# A helical minibinder against a Patescibacteria haloacid dehalogenase

The binder covered a helical surface of a haloacid dehalogenase from the Patescibacteria group, possibly one domain of the full protein. This surface brought together three stretches of the chain, mixing exposed phenylalanines and other nonpolar residues with many lysines and arginines.

Target sequence: MINKKFLDDLKKDYQANESERRQIISASNGILFEAKKTIFSLQRQDFKTAEAKITEMEKALANLEKRFGAERLKKEGAYKAAAEEYLEGKTFYLIIKKKEIKSSTGLNLDYESYLGGICDLIGELVRYATNQAAKGKFTEVAKIKKAAEDIMAQLIDFDMTGYLRTKYDQARGHLRKLEQMAYEIKMRIGK

The starting binder had 64 residues, with two helices joined by a loop: MDDDDDDREILEILFEEYEKLYERIFEIILSGGGSSSETRKEILKLWEEIDEVEELIAELMDRN

Folding the sequences together gives this model.
């Protein structure tokens, strides 16, 4: 039989951890959802909506860091997914606005979230280029292709493994699709 | 809260459908199919579906 005082201590520890876990998951799922809305808004060139949502997500991420600390947050898959999706949206915003990708001020997101988000960004750039091509904005397709090429060239020396290698390989596949689309556009215009 | 959860679930489905429609268009373009009358009709139909999904997404986003 388990000693009663020891059992009560175990119950307190278990309940406290589960309470933290639920709070982190709930906030993280909210951030993830706002990141998906941000990316959709950017694809439609609704920058006002996207900027407001980026600010909201950055406040929510900063609040999570203040309340729980980075080491506790990293244990939750929902937090890691939210951070990565936020970075996908933020870096997409920066590239469309002709800005450099750099660390988000006031946040302590880890390098894995940045690399995963930047790899996922390439897929969003392909979707954005497809939208621009449908509107006949072929100069923008060429600029997006150049940006994606430069990013992938900067990532090549990381020699990623595991989860990040899967992301990197997917990004390479997306870049290849974008190159093929740009070539087909060039051949049509050359006629 | 319960209404927000329903809208969130619907939006997630719509975001997935949105991605699938783009992937389908992209597959057609990469296969060199955008030059035939048949594949041009298919691409146009897919763009119409994308427009419809975008309107639904935008409507649900405005309610939240």
């Amino acid at each position: 039989m388990i000693n009663k005082k020891f059992l009560d201590d175990l119950k307190k520890d278990y309940q406290a951890n589960e309470s933290e876990r639920r709070q982190i998951i709930s906030a993280s799922n909210g951030i993830l959802f706002e990141a998906k809305k941000t990316i959709f808004s950017l694809q439609r060139q609704d920058f006002k909506t996207a900027e407001a949502k980026i600010t909201e997500m950055e406040k929510a991420l900063a609040n999570l860091e203040k309340r729980f600390g980075a080491e506790r947050l990293k244990k939750e898959g929902a937090y890691k997914a939210a951070a990565e999706e936020y970075l996908e949206g933020k870096t997409f915003y920066l590239i469309i606005k002709k800005k450099e990708i750099k660390s988000s001020t006031g946040l302590n997101l880890d390098y894995e979230s940045y690399l995963g988000g930047i790899c996922d960004l390439i897929g969003e750039l392909v979707r954005y280029a497809t939208n621009q091509a449908a509107k006949g904005k072929f100069t923008e397709v060429a600029k997006i292709k150049k940006a994606a090429e430069d990013i992938m060239a900067q990532l090549i020396d990381f020699d990623m493994t595991g989860y990040l290698r899967t992301k990197y390989d997917q990004a390479r596949g997306h870049l290849r699709k974008l190159e093929q689309m740009a070539y087909e556009i060039k051949m049509r215009i050359g006629k | 809260m319960d209404d927000d959860d329903d809208d969130r679930e619907i939006l997630e489905i719509l975001f997935e459908e949105y991605e699938k429609l783009y992937e389908r268009i992209f597959e057609i373009i990469l296969s060199g199919g955008g030059s035939s009358s048949e594949t041009r009709k298919e691409i146009l139909k897919l763009w119409e579906e994308i427009d419809e999904v975008e309107e639904l997404i935008a409507e649900l986003m405005d309610r939240n």

Structures and binding outcomes alike came from prediction, with nothing measured. Each trial was built on and compared with the reference, the best design up to that point.

## The middle of the surface and its flanks

Trial 1 made the replacement W47S in the binder's second helix, and it was predicted to be advantageous. Trp47 had rested on the target's Thr130 and Ala134, whereas serine only grazed Ala134. The binder's Ile25 now reached Thr130, although its Glu12 loosened from the target's Phe33 and its Glu23 lost a salt bridge to Lys177. Removing the bulky ring may have let the first helix settle against the target. W47S entered the reference.

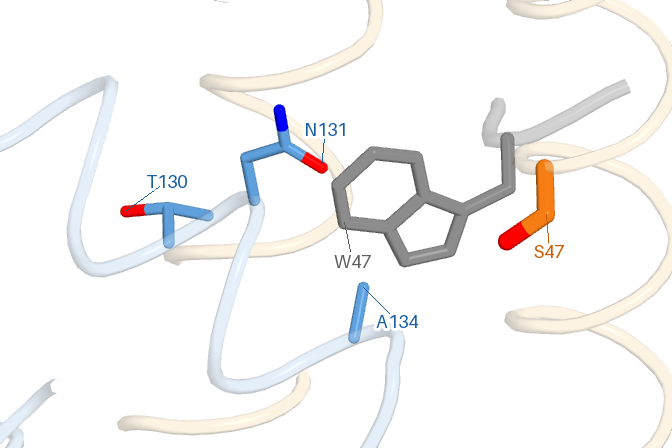
W47S beside the target's Thr130, Asn131 and Ala134, with the old side chain gray, the new one orange and target residues blue. Each close-up shows one of several predicted models, with close polar atoms joined by dashes; the description keeps to bonds found in a majority of the models.

Trial 2 combined G33K in the loop with M61E in the second helix, a pair predicted to be severely damaging. The binder's Gly33 had brushed the target's Arg188, and Met61 had lain against Lys37 and Phe40. The variant could not be placed reliably on the target. Lysine near an arginine and a carboxylate against an aromatic ring were both plausible liabilities, but their effects could not be separated.

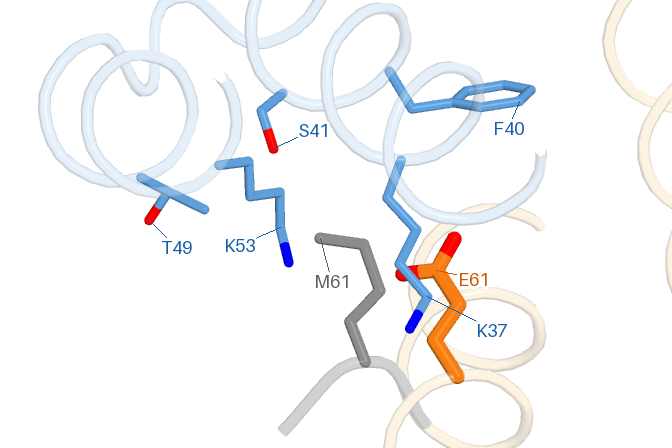
M61E with the target's Lys37, Phe40, Ser41, Thr49 and Lys53.

R8W and L30Q, at opposite ends of the first helix, made up trial 3 and were also predicted to do heavy damage. The binder's Arg8 had leaned on the target's Phe33, and Leu30 on Gln180. No dependable complex emerged, so neither the larger ring nor the new amide could be singled out.

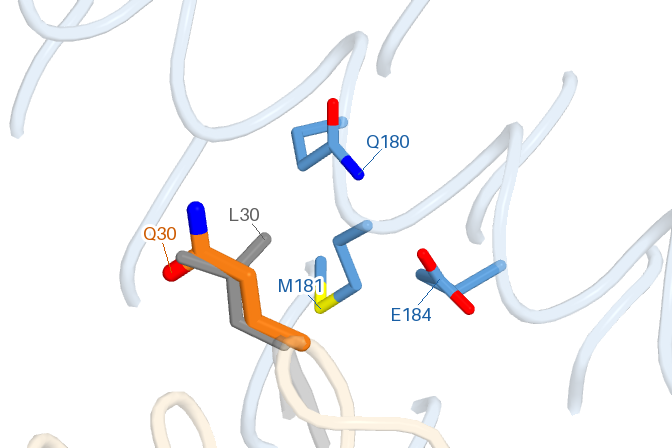
L30Q with the target's Gln180, Met181 and Glu184.

For trial 4, I25F with I57E, the prediction was strongly damaging. The binder's Ile25 had fitted against the target's Thr130 and Ala134, and Ile57 against Phe40; afterwards the binding arrangement was uncertain. Phenylalanine may have crowded the first site, or glutamate may have spoiled the nonpolar contact at the second.

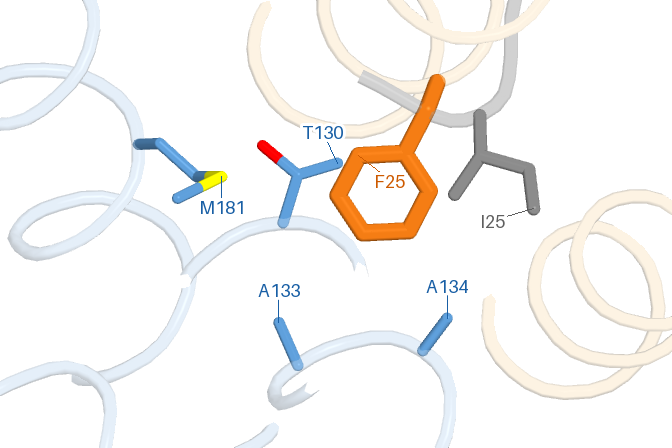
I25F with the target's Thr130, Ala133, Ala134 and Met181.

## Around the target's Phe33 and Phe40

In trial 5, E12M in the first helix was predicted to be tolerated, with no clear change. Glu12 had scarcely reached the target's Phe33, while methionine packed against both Phe33 and Lys36. The binder's Glu54 also gained a salt bridge with Arg44. These added contacts brought no evident benefit, and the reference kept Glu12.

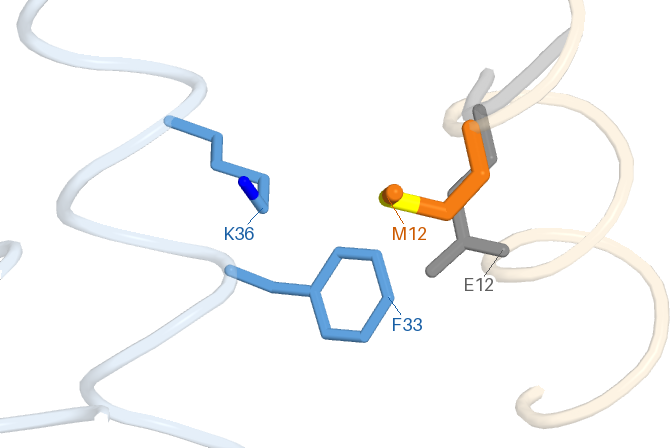
E12M with the target's Phe33 and Lys36.

Trial 6 tested I57F alone and was predicted to be very damaging. The binder's Ile57 had packed on the target's Phe40, but with phenylalanine there was no credible docked structure. Since both side chains are hydrophobic, the position probably depended on the compact, branched shape of isoleucine.

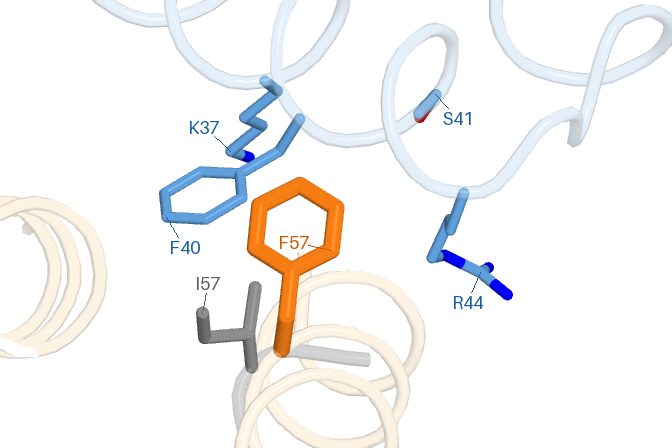
I57F with the target's Lys37, Phe40, Ser41 and Arg44.

## The aromatic face of the first helix

Trial 7 paired Y18H with Y22R, and the predicted damage was large. The binder's Tyr18 had covered the target's Phe40 and Gln43. Tyr22 had packed along Arg127, Thr130 and Asn131, also hydrogen bonding to Asn131. The variant's placement was unresolved. Histidine offered less packing surface and arginine risked repulsion from Arg127, so either could have contributed.

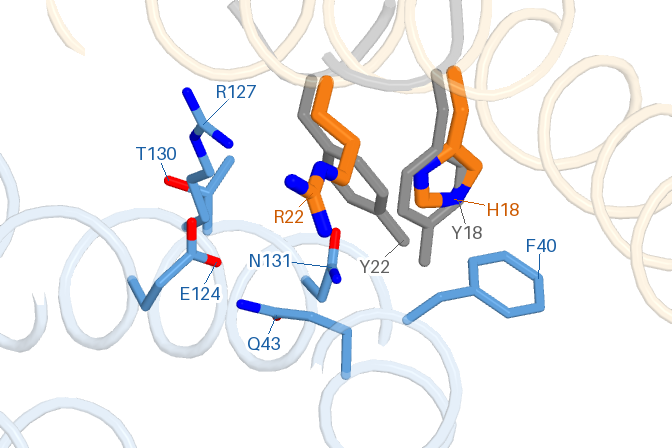
Y22R and Y18H with the target's Phe40, Gln43, Glu124, Arg127, Thr130 and Asn131.

Trial 8 introduced F26Y and S31F, together predicted to be advantageous. The binder's Phe26 had contacted the target's Val126, Lys177 and Met181. Tyrosine kept the latter two and added hydrogen bonds to Gln180 and the Lys177 backbone, suggesting that a ring with a polar tip suited this partly polar site. Neither Ser31 nor Phe31 touched the target consistently. The binder's Ile29 gained packing on Ile189 and a backbone hydrogen bond to Arg188. Neither replacement was tested alone, and both were carried forward.

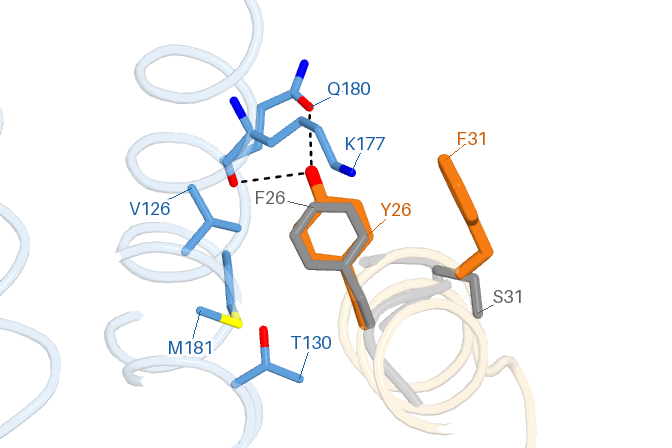
F26Y and S31F with the target's Val126, Thr130, Lys177, Gln180 and Met181.

An advantageous result was also predicted for trial 9, E12Y with A58T. The binder's Tyr12 lay on the target's Phe33 and Lys36, where glutamate had made only a glancing contact. Thr58 lightly touched Phe40 and Arg44, which alanine had not steadily reached, and Leu30 lost contact with Met181. A ring can pack against both phenylalanine and a lysine's carbon chain, but Met12 had reached the same partners without benefit, so the credit remained unassigned. Both replacements joined the reference.

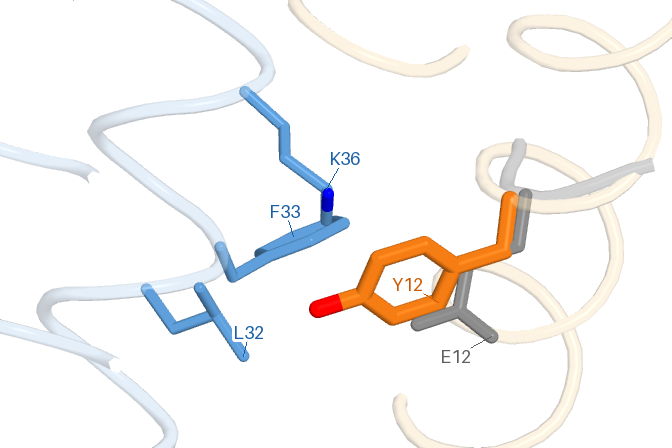
E12Y with the target's Leu32, Phe33 and Lys36.

## The ends of the first helix and their neighbors

L30A, in trial 10, was predicted to be advantageous. The binder's Leu30 had packed against the target's Gln180 and Glu184; Ala30 instead hydrogen bonded to Gln180 through its backbone. The binder's Phe31 now also met Gln180, the Gly34 backbone bonded to Arg188, and Ser36 bonded to the Ile189 backbone. The smaller side chain seemingly let the helix end and loop approach more closely. This variant became the reference.

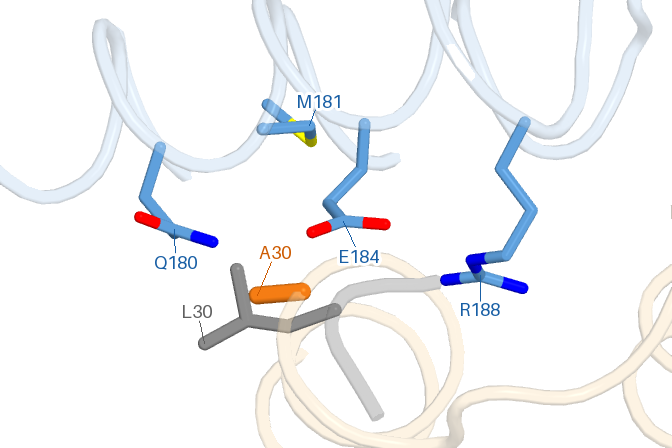
L30A with the target's Gln180, Met181, Glu184 and Arg188.

Trial 11 brought together R8Y and I57M and was predicted to be highly damaging. The new residues kept their predecessors' partners on the target, Phe33 and Phe40 respectively. The binder's Tyr12 lost Phe33 and its Phe15 lost Lys37, while Glu54 gained a salt bridge to Arg44 and the Ile28 backbone a hydrogen bond to Arg188. This mixed exchange did not readily explain so large a setback.

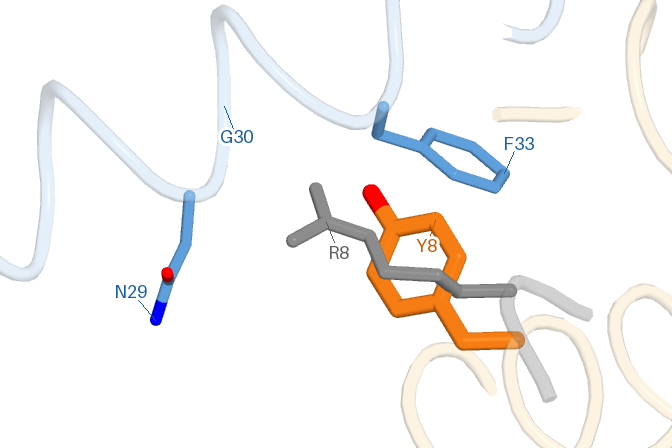
R8Y with the target's Asn29, Gly30 and Phe33.

The pair I28T and I29V was predicted to be severely damaging in trial 12. The binder's Ile28 had grazed the target's Arg188, and threonine made no lasting contact. Ile29 had packed on Met181 and Ile189, with its backbone bonded to Arg188, whereas valine merely skimmed Glu184 and Arg188. The binder also lost the Ile25 contact with Ala134, the Tyr26 bond to Lys177 and the Phe31 contact with Gln180. This end of the helix appeared to loosen, despite a salt bridge gained between the binder's Glu54 and Arg44.

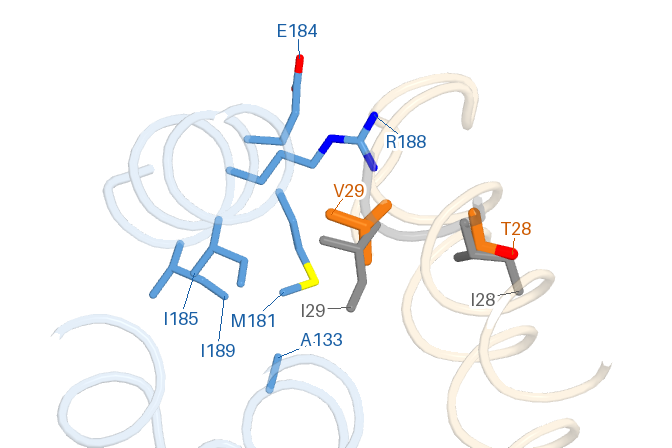
I29V and I28T with the target's Ala133, Met181, Glu184, Ile185, Arg188 and Ile189.

## The loop and the helix leading into it

Trial 13, G33D, was predicted to be damaging. The binder's Gly33 had lightly touched the target's Arg188, but aspartate formed no stable contact despite its complementary charge. The loop-region hydrogen bonds from Gly34 to Arg188 and Ser36 to Ile189 disappeared, and the binder's Ile29 shifted from Ile189 to Ala133 and Ile185. The turn may have needed glycine's backbone freedom, which would also fit the earlier result with lysine.

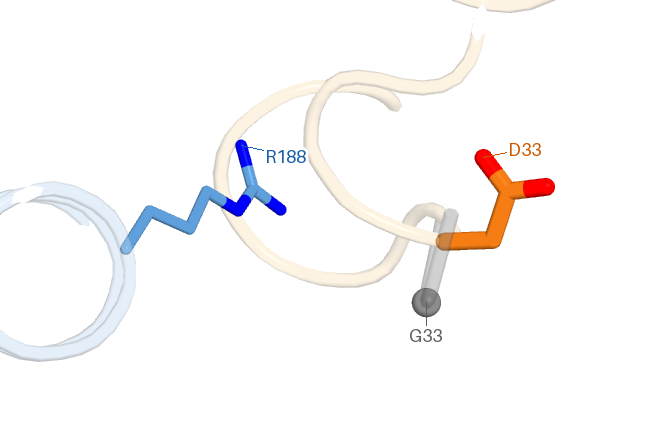
G33D with the target's Arg188.

In trial 14, I29V on its own was predicted to be strongly damaging. Valine kept the target's Met181 and touched Ile185, but gave up isoleucine's packing on Ile189 and backbone bond to Arg188. The binder's Ser36 lost its bond to Ile189, and Thr39 lost both Arg188 and Ile189. One extra carbon apparently helped hold this corner in place, and its removal could by itself account for trial 12.

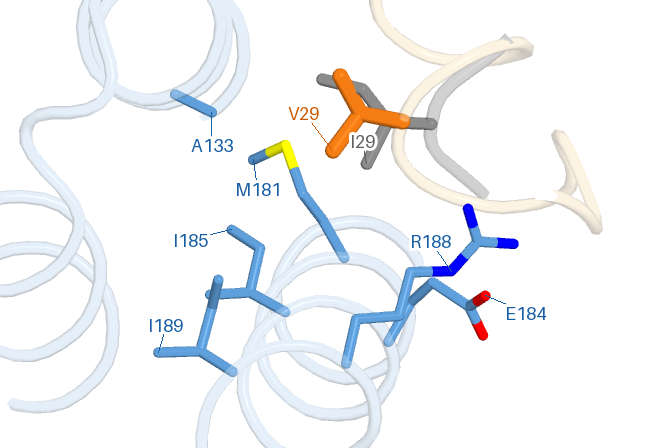
I29V with the target's Ala133, Met181, Glu184, Ile185, Arg188 and Ile189.

Trial 15 made Y22D and Y26D, with heavy damage predicted. The binder's tyrosines had supplied packing and hydrogen bonds, Tyr22 around the target's Arg127, Thr130 and Asn131, and Tyr26 around Lys177 and Met181. The variant had no trustworthy bound arrangement. Short carboxylates probably could not substitute for the two rings, even beside positive residues.

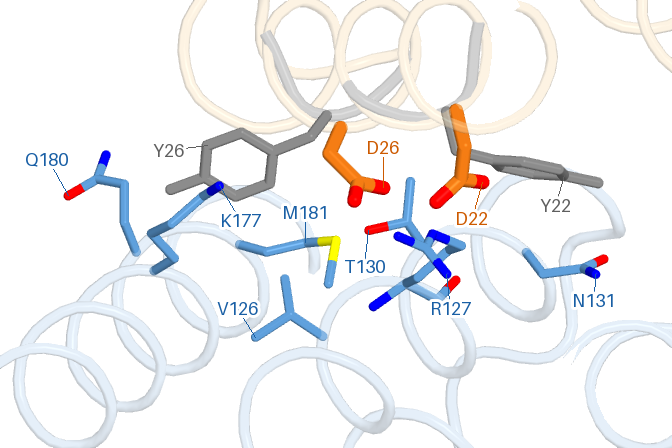
Y22D and Y26D, laid onto the earlier design's pose, with the target's Val126, Arg127, Thr130, Asn131, Lys177, Gln180 and Met181.

## The interface as a whole

The best design came from trial 10 and carried E12Y, F26Y, L30A, S31F, W47S and A58T. Its interface was modelled with confidence, and it was predicted to be far better than the starting binder.

Final sequence: MDDDDDDREILYILFEEYEKLYERIYEIIAFGGGSSSETRKEILKLSEEIDEVEELITELMDRN

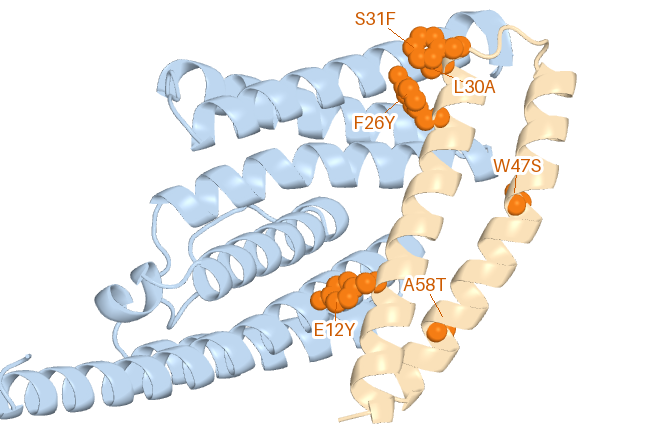
The whole final complex, with the target pale blue, the binder pale orange and side chains that differ from the start as orange spheres.

The predictions favored a first helix with aromatic binder residues at positions 12, 15 and 18 over the target's Phe33, Lys36 and Phe40, and tyrosines at 22 and 26 that both packed and hydrogen bonded near Asn131 and Lys177. Binder Ile25 met Thr130 and Ala134, Met61 met Lys37 and Phe40, and Glu19 and Glu23 paired with Arg127 and Lys177. Support for these positions came from contacts or paired replacements.

Single replacements gave the clearest evidence. They favored isoleucine at binder position 29 against Met181 and Ile189, isoleucine at 57 against Phe40, small side chains at 30 and 47, and glycine at 33. The predictions argued against shortening Ile29, placing a ring at 57, putting charge at 33, or trading the central tyrosines for charged residues simply because the target surface was rich in lysine and arginine.